The target is a bacterial spermatogenesis-associated protein 20-like TRX domain-containing protein.

Target sequence: MKKLALLAFLAINLFAAEVAWNDTYEQAQAKAKKESKPLMVLITSEQCRWCRKFEATTLQDEDVITKLNTKFVSVHVTRDKSNYPKNLTAKMVPMHYFLNGEGKVIYSIPGYWPADDYQSILDDALRKTKK

Starting nanobody, numbered sequentially along the chain: QVQLQESGGGLVQAGGSLRLSCAASGNIFGIGTAGWYRQAPGKEREFVASIRLSGRTNYADSVKGRFTISRDNAKNTVYLQMNSLKPEDTAVYYCAVIRPGTDGDDRLASYWGQGTQVTVSS

Predicted starting complex, target first:
């Protein structure tokens, strides 16, 4: 009883603490417009060690997850595979785009960022979107 | 696409202070870890200080306690406050931005300014 309940708590907590990705770019853009929130587009590729590191570290940070889930609409797309606007170029991955509700790019930055740096990036994107 | 322009160098007496600025232009969203390096005549370029986007700093031992690096993210500008200057600090000071880890077409890219001369007289 106690051992089974402990495992259930751990599993529930793990699944509850993750980024709320939208399924497609189109869906995310529509939601961002409806909710008047900035859209965060993460562009990765399958053969990208820095993408895997970002996903395994920064995107697991509880404060990053909370900020993304409460202040942004988020979508993850795969370069050269997912359907998303061609003007969101990603010669380097991971690539981070921040758009307003109208789909205009407000802020972009490439690369792997540790959680403390990514918090600063998210705060900058929020500030620029209000302008 | 990032272009870096240093300013604030000049001639100063030992014990004096200077403040260097490094303004980034072009695509301002590309600024990563920023730093200052210096090169004296006949010597290799050496690390002075760095500042991450988060504000975390690192200093060469030779400048700890005398130099302070800072950044203004809204202006995309990095500063180096240099206090208690010594003749040994005489060098061309270069601003650099080092792009974070990526996979893609570009190698790990660093952007460099043209440099600003700092001369500390006895």
């Amino acid at each position: 009883m106690k051992k089974l309940a402990l495992l259930a708590f751990l599993a529930i907590n793990l699944f509850a603490a993750e980024v709320a990705w939208n399924d497609t770019y189109e869906q995310a853009q529509a939601k961002a417009k409806k909710e008047s929130k900035p859209l965060m587009v993460l562009i990765t590729s399958e053969q990208c060690r820095w993408c895997r590191k970002f996903e395994a570290t920064t995107l697991q940070d509880e404060d990053v997850i909370t900020k993304l889930n409460t202040k942004f609409v988020s979508v993850h797309v795969t370069r050269d595979k997912s359907n998303y606007p061609k003007n969101l170029t990603a010669k380097m991955v991971p690539m981070h785009y921040f758009l307003n509700g109208e789909g205009k790019v407000i802020y972009s930055i490439p690369g792997y960022w540790p959680a403390d740096d990514y918090q600063s990036i998210l705060d900058d994107a929020l500030r620029k979107t209000k302008k | 696409q990032v272009q870096l322009q240093e300013s604030g160098g000049g001639l100063v007496q030992a014990g004096g202070s200077l403040r260097l600025s490094c303004a980034a232009s072009g695509n301002i969203f590309g600024i990563g870890t920023a730093g200052w390096y210096r090169q004296a005549p006949g010597k290799e370029r050496e690390f002075v200080a760095s500042i991450r986007l988060s504000g975390r700093t690192n200093y060469a031992d030779s400048v700890k306690g005398r130099f302070t690096i800072s950044r203004d993210n809204a202006k995309n500008t990095v500063y180096l406050q240099m206090n208690s200057l010594k003749p040994e600090d005489t060098a061309v000071y270069y601003c650099a931005v080092i792009r974070p880890g990526t996979d893609g077409d570009d190698r790990l890219a660093s952007y460099w300014g043209q440099g600003t001369q700092v001369t500390v007289s006895s």

All structures described here, and every gain, loss or lack of change in binding, are computed rather than measured.

## Mutant 1

Introducing R99G, D103I and G104E into CDR3 of the nanobody is predicted to impair binding. The mutations remove a positive charge, shift a negative charge along the loop and replace a small residue with a larger one. Neither the starting sequence nor the mutant can be placed reliably on the target, so contacts offer no explanation. The starting sequence remains the parent.

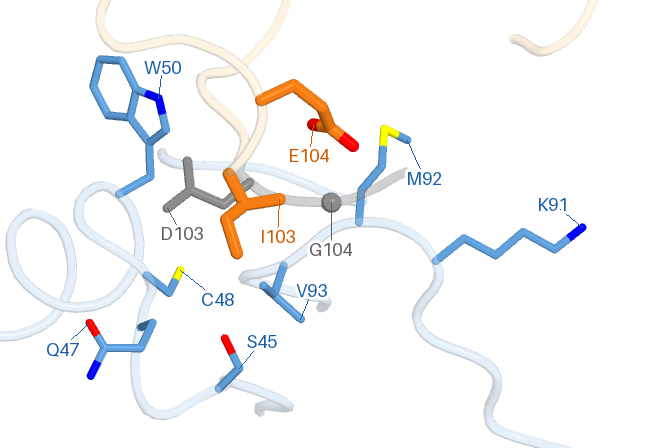
D103I and G104E near target Cys48, Trp50, Met92 and Val93, with old side chains in gray, new ones in orange and target residues in blue. Each close-up shows one of several predicted models, with close polar atoms joined by dashes; the text counts only contacts that most of the models share.

## Mutant 2

With F29Y in CDR1 and R52A and L53E in CDR2, the nanobody is a poorer predicted binder. CDR2 loses a positive charge and exchanges a hydrophobic side chain for an acidic one. The binding mode is still uncertain, so the decline cannot be traced to any interaction, and the mutations are discarded.

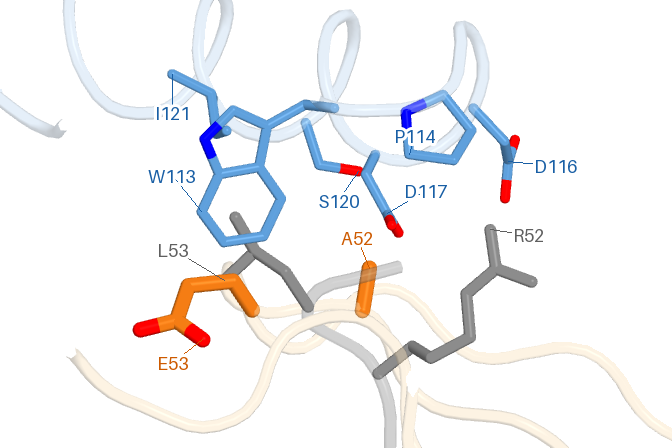
L53E and R52A near target Trp113, Asp116, Asp117 and Ile121.

## Mutant 3

D103F alone reduces predicted binding. An aromatic ring is evidently no improvement on aspartate at this CDR3 position in the starting sequence, although without a dependable model of the complex the reason is unknown. Asp103 is retained.

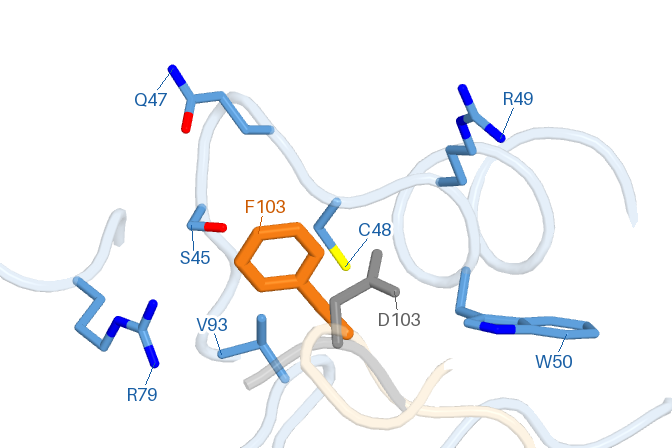
D103F near target Cys48, Arg49, Trp50 and Val93.

## Mutant 4

Combining L53Y in CDR2 with T102V and D105Y in CDR3 is predicted to improve binding greatly. A well-defined complex now emerges. Binder Tyr53 lies against target Trp113 and the helix residues Asp117, Ser120 and Ile121, and hydrogen bonds to target Tyr107 and Asp124. Tyrosine suits such a site because it offers a broad ring for packing and a polar tip.

In CDR3, Val102 makes a nonpolar contact with target Met92, and Tyr105 forms a backbone hydrogen bond with target Trp50. The gain cannot be assigned to any one mutation, and all three enter the parent sequence.

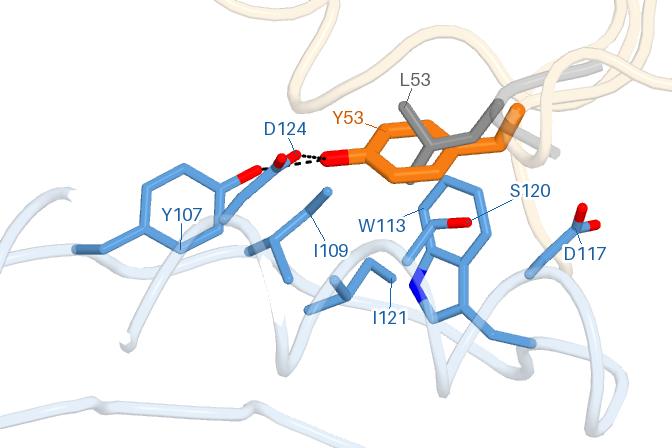
L53Y among target Tyr107, Trp113, Asp117, Ser120, Ile121 and Asp124.

## Mutant 5

The CDR3 pair G101K and D103E leaves predicted binding essentially unchanged. Lys101 keeps the main-chain hydrogen bond that glycine makes with target Tyr112 and adds packing against target Trp50, while binder Leu108 loses its contact with that tryptophan. Glu103, like aspartate, touches target Cys48 and Val93 and pairs with the Val93 backbone. The exchange at Trp50 may roughly cancel out. Neither mutation is adopted here.

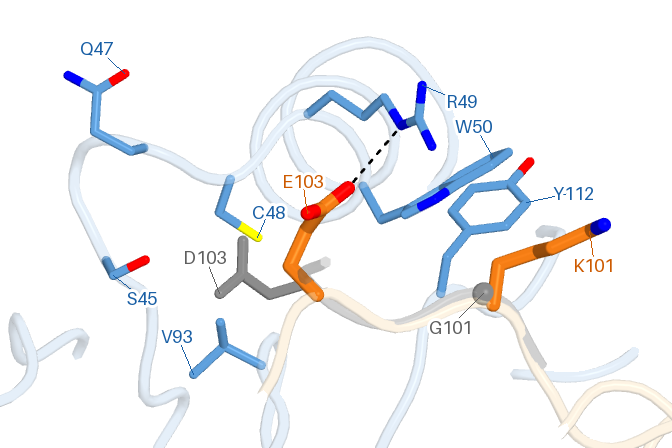
D103E and G101K near target Cys48, Trp50, Val93 and Tyr112.

## Mutant 6

The single CDR3 mutation L108P gives a better predicted binder. Leu108 rests against target Trp50, whereas proline has no persistent contact with the target, so the contacts do not account for the gain. Proline restricts backbone rotation and might help hold CDR3 in a suitable shape, but this is an inference. Pro108 is carried forward.

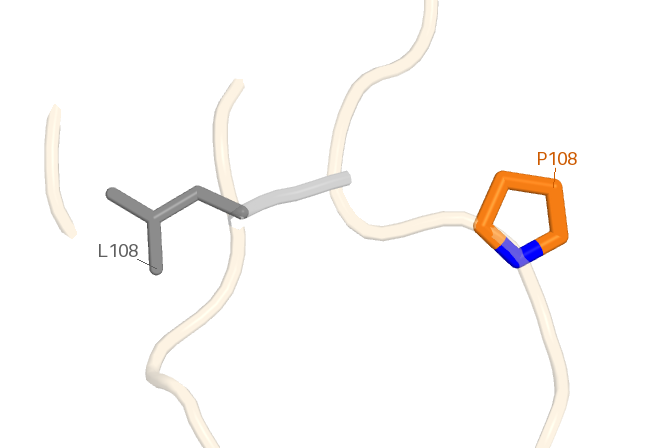
L108P, with the old binder overlaid on the new pose and no target residue close enough to draw.

## Mutant 7

When Y53N and S54R are made together in CDR2, predicted binding is sharply reduced. In the parent, Tyr53 spans target Trp113 and the neighboring helix, and Ser54 hydrogen bonds to target Asp116 and Asp117. The mutant has no reliable binding mode. Asparagine lacks the reach and surface of tyrosine, and arginine, despite its complementary charge, may fit poorly in place of a small serine. The parent sequence is kept.

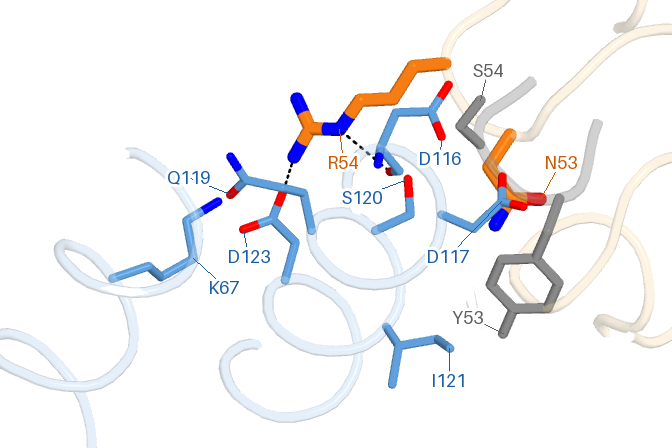
Y53N and S54R near target Asp116, Asp117, Ser120 and Ile121.

## Mutant 8

I98D and G101K, both in CDR3, are predicted to improve binding. Neither isoleucine nor aspartate at position 98 contacts the target consistently. Lys101 again preserves the backbone hydrogen bond to target Tyr112 and lies against target Trp50, as its long aliphatic stem allows.

That contact may be worth more now that binder Leu108 is gone, but an indirect effect of Asp98 on the loop is also possible. Both mutations join the parent sequence.

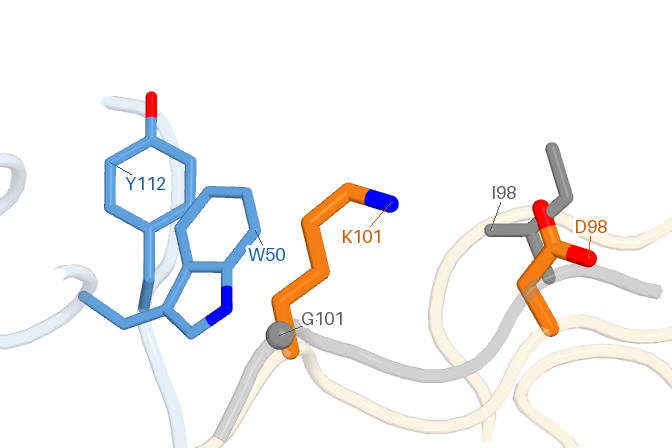
G101K and I98D, shown with target Trp50 and Tyr112.

## Mutant 9

A mutant carrying R56S in CDR2 and D103E in CDR3 is about level with the parent by the score. Arg56 forms a salt bridge with target Asp116, which serine only grazes. Glu103 reproduces the contacts of aspartate, packing against target Cys48 and hydrogen bonding to the backbones of target Arg49 and Val93. The Arg56 salt bridge therefore seems dispensable, unless glutamate compensates for its loss. The parent sequence stands.

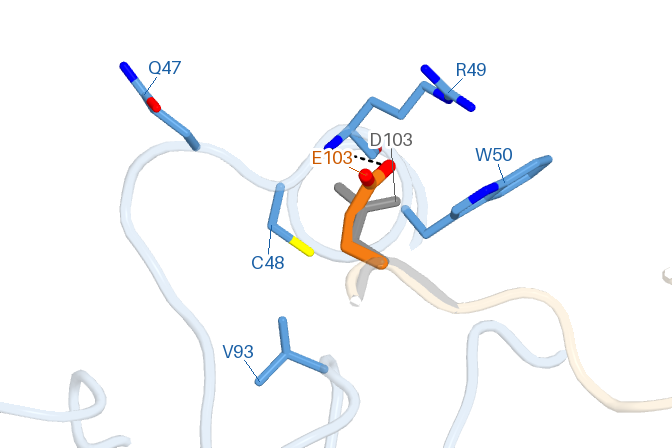
D103E near target Cys48, Arg49, Trp50 and Val93.

## Mutant 10

V102L with D103P in CDR3 yields a far poorer predicted binder. In the parent, Val102 sits against target Met92 and Pro110, and Asp103 pairs with the main chain of target Val93. After mutation, the nanobody can no longer be positioned with confidence. Proline has no amide hydrogen to donate and may disrupt that pairing, while the larger leucine may crowd its site. Neither is kept.

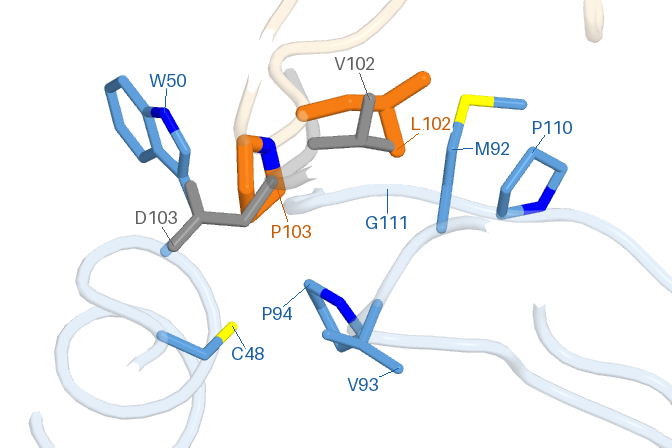
V102L and D103P near target Cys48, Met92, Val93 and Pro110.

## Mutant 11

Pairing I31T in CDR1 with P100L in CDR3 is predicted to impair binding severely. Thr31 meets target Ile109 and Trp113, where isoleucine only brushes Trp113, and Leu100 contacts Trp113 as proline does. Elsewhere, binder Arg52 gains packing against target Asp117, and binder Phe29 loses it against target Met92.

These changes do not readily explain so large a decline. Pro100 may matter for the shape it imposes on CDR3, and the parent sequence is retained.

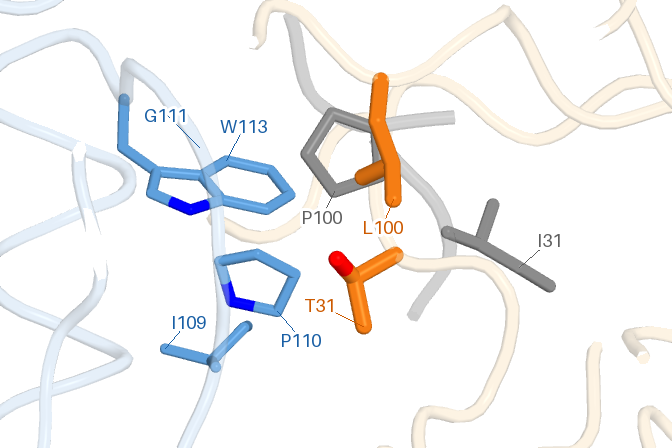
P100L and I31T near target Ile109, Pro110 and Trp113.

## Mutant 12

The combination of Y53K in CDR2 with K101S and Y105W in CDR3 is much inferior by the score. Lys53 still lies along target Trp113, Asp117 and Ile121 and gains a backbone hydrogen bond with target Ser120, but the bonds to target Tyr107 and Asp124 are lost. Ser101 keeps the contacts with target Trp50 and Tyr112, and Trp105, like the parent tyrosine, touches target Met92. The visible losses point to position 53, though it is not tested alone. The mutant is set aside.

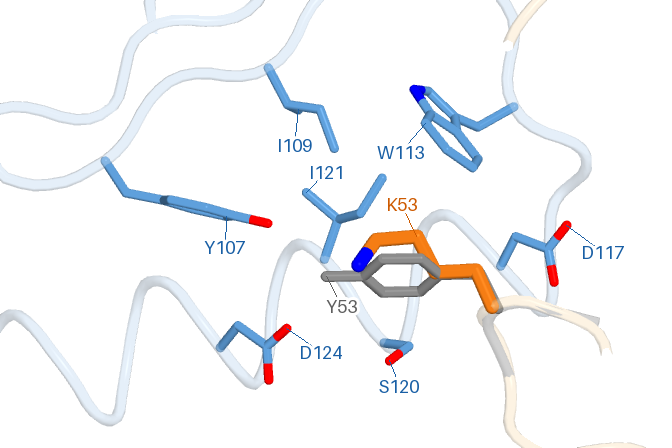
Y53K among target Tyr107, Trp113, Asp117, Ile121 and Asp124.

## Mutant 13

Reverting CDR2 with Y53L while adding P100G and K101D in CDR3 greatly reduces predicted binding. Leu53 retains much of the packing and makes a backbone hydrogen bond with target Ser120, but has no hydroxyl for target Tyr107 and Asp124. Binder Ser54 also loses hydrogen bonds to target Asp116 and Asp117. Gly100 only skims the target from Pro110 to Trp113, while Asp101 keeps the contacts of lysine.

New interactions of binder Asn73, Arg99 and Asp103 with target Asp124, Met92 and Trp50, respectively, apparently fail to offset a weaker CDR2 and a more flexible CDR3. The parent sequence is unchanged.

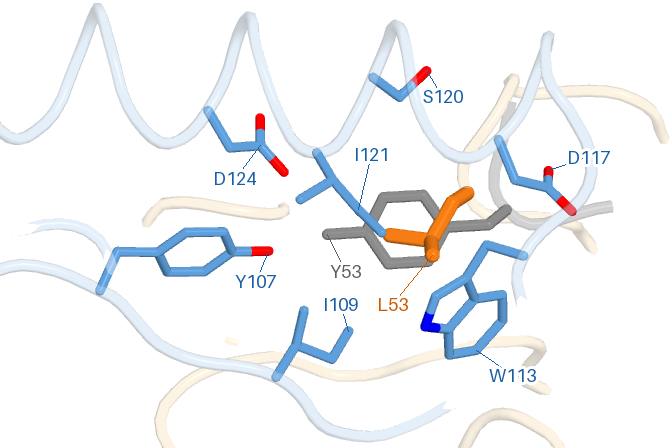
Y53L among target Tyr107, Trp113, Ser120, Ile121 and Asp124.

## Mutant 14

P100A, D103E and Y105L together in CDR3 make a poorer predicted binder. Ala100 still touches target Trp113, and Leu105 still touches target Met92. Glu103 keeps its contacts with target Cys48 and Val93, but trades the hydrogen bond to the target Arg49 backbone for packing against Trp50. Because D103E appears in earlier neutral mutants, losing the rigid proline or the aromatic ring is the likelier cause. None of the mutations is retained.

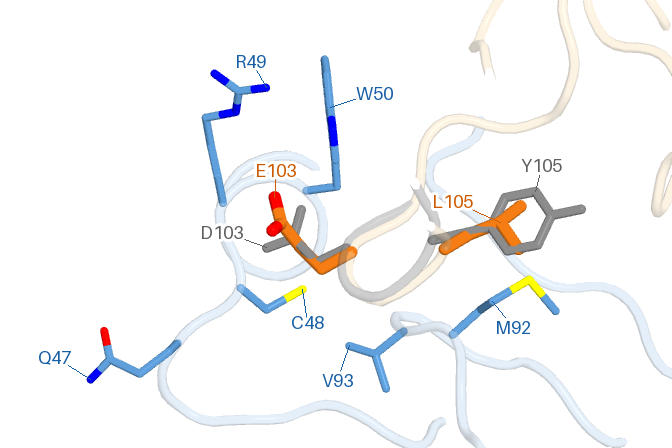
D103E and Y105L near target Cys48, Arg49, Trp50, Met92 and Val93.

## Mutant 15

With F29D in CDR1 and P100F and G104N in CDR3, predicted binding falls steeply. Phe29 covers target Met92 and Pro110, a nonpolar patch ill suited to aspartate, which only grazes target Ser108. Phe100 extends beyond target Trp113 to Ile109 and Pro110. Asn104 hydrogen bonds to the backbones of target Gln47 and Arg49, whereas glycine lightly touches target Lys91 and Met92.

CDR3 appears to shift. Binder Val102 moves from target Pro110 to Val93, Asp103 leaves target Cys48 for backbone bonds with Arg49 and Trp50, and Tyr105 leaves target Met92. The added bonds seem not to repay the lost packing, and the parent sequence is kept.

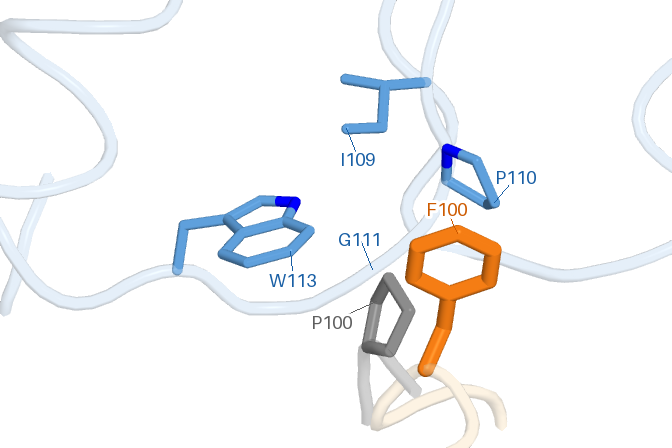
P100F near target Ile109, Pro110, Gly111 and Trp113.

## Mutant 16

The CDR2 mutations Y53R and S54F are predicted to impair binding strongly. Arg53 touches target Ile109 and Trp113 but gives up the helix contacts and hydrogen bonds of tyrosine. Phe54 instead occupies the surface formed by target Trp113, Asp117, Ser120 and Ile121, without the hydrogen bonds of serine, and binder Phe29 loses target Pro110. This suggests that covering the site with a ring is insufficient without the polar interactions. Both mutations are dropped.

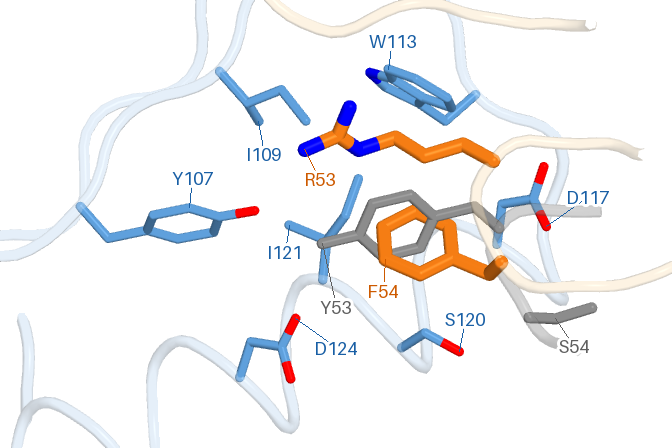
S54F and Y53R near target Tyr107, Ile109, Trp113, Asp117 and Ile121.

## Mutant 17

Y53N in CDR2, combined with K101R and D103G in CDR3, is far inferior by the score. The short Asn53 reaches only target Trp113 and Asp117, losing Tyr107, Ser120, Ile121 and Asp124. Arg101 behaves like lysine at target Trp50 and Tyr112. Gly103 preserves the backbone pairing with target Val93 but not the contacts with Cys48 and Arg49. Smaller side chains thus probably weaken both loops, and the parent sequence stays.

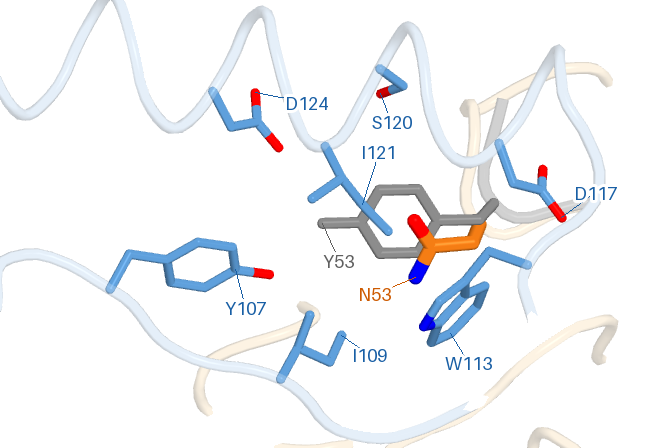
Y53N among target Tyr107, Trp113, Asp117, Ile121 and Asp124.

## Mutant 18

Predicted binding is reduced by S54F in CDR2 together with V102A in CDR3. Phe54 stays against target Asp116 and Asp117 and keeps its backbone hydrogen bond to Asp117, but cannot replace the bonds of the serine hydroxyl. Binder Arg52 also loses its salt bridge to target Asp116. Ala102 touches target Met92 but falls short of Pro110. Either mutation could contribute, and neither is adopted.

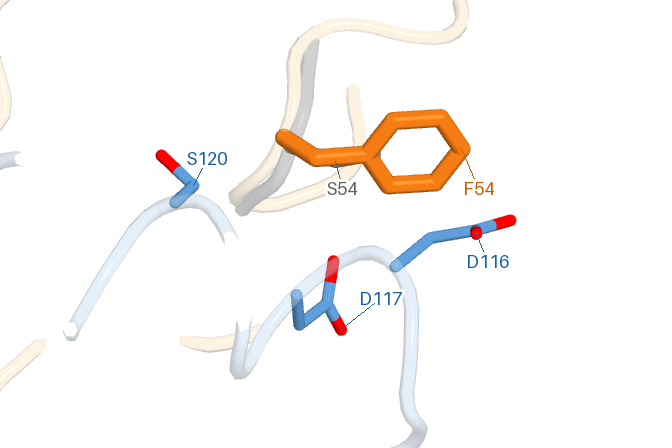
S54F near target Asp116, Asp117 and Ser120.

## Final design and target preferences

The best design is mutant 8, which carries L53Y, I98D, G101K, T102V, D105Y and L108P. It has a confidently modelled interface and is a far better predicted binder than the starting nanobody.

Final sequence: QVQLQESGGGLVQAGGSLRLSCAASGNIFGIGTAGWYRQAPGKEREFVASIRYSGRTNYADSVKGRFTISRDNAKNTVYLQMNSLKPEDTAVYYCAVDRPKVDGYDRPASYWGQGTQVTVSS

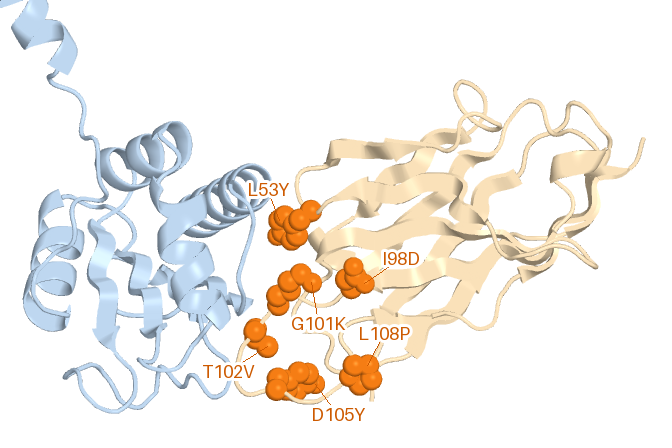
The final complex, with the target in pale blue, the binder in pale orange and side chains that differ from the start as orange spheres.

Although most mutations are tested only in combination, the predictions favor a consistent pattern. In CDR2, they favor tyrosine at position 53, packing between target Trp113 and the helix while hydrogen bonding to Tyr107 and Asp124. Target Asp116 and Asp117 are best matched by a small hydrogen bond donor at binder position 54 and a positive charge at 52, with binder Arg56 apparently less important.

The target's Met92 and Pro110 patch calls for hydrophobic partners, supplied by binder Phe29 and Val102, with Tyr105 also against Met92. Binder positions 101 and 103 pair with the backbones of target Tyr112 and Val93. Lysine at 101 is compatible with target Trp50, and either aspartate or glutamate appears acceptable at 103. Proline is favored at 100, against target Trp113, and at 108, away from direct contact.

The predictions argue against replacing binder Tyr53 or Pro100, and against bulk at position 54, a negative charge at 29, proline at 103 or a change of size at 102.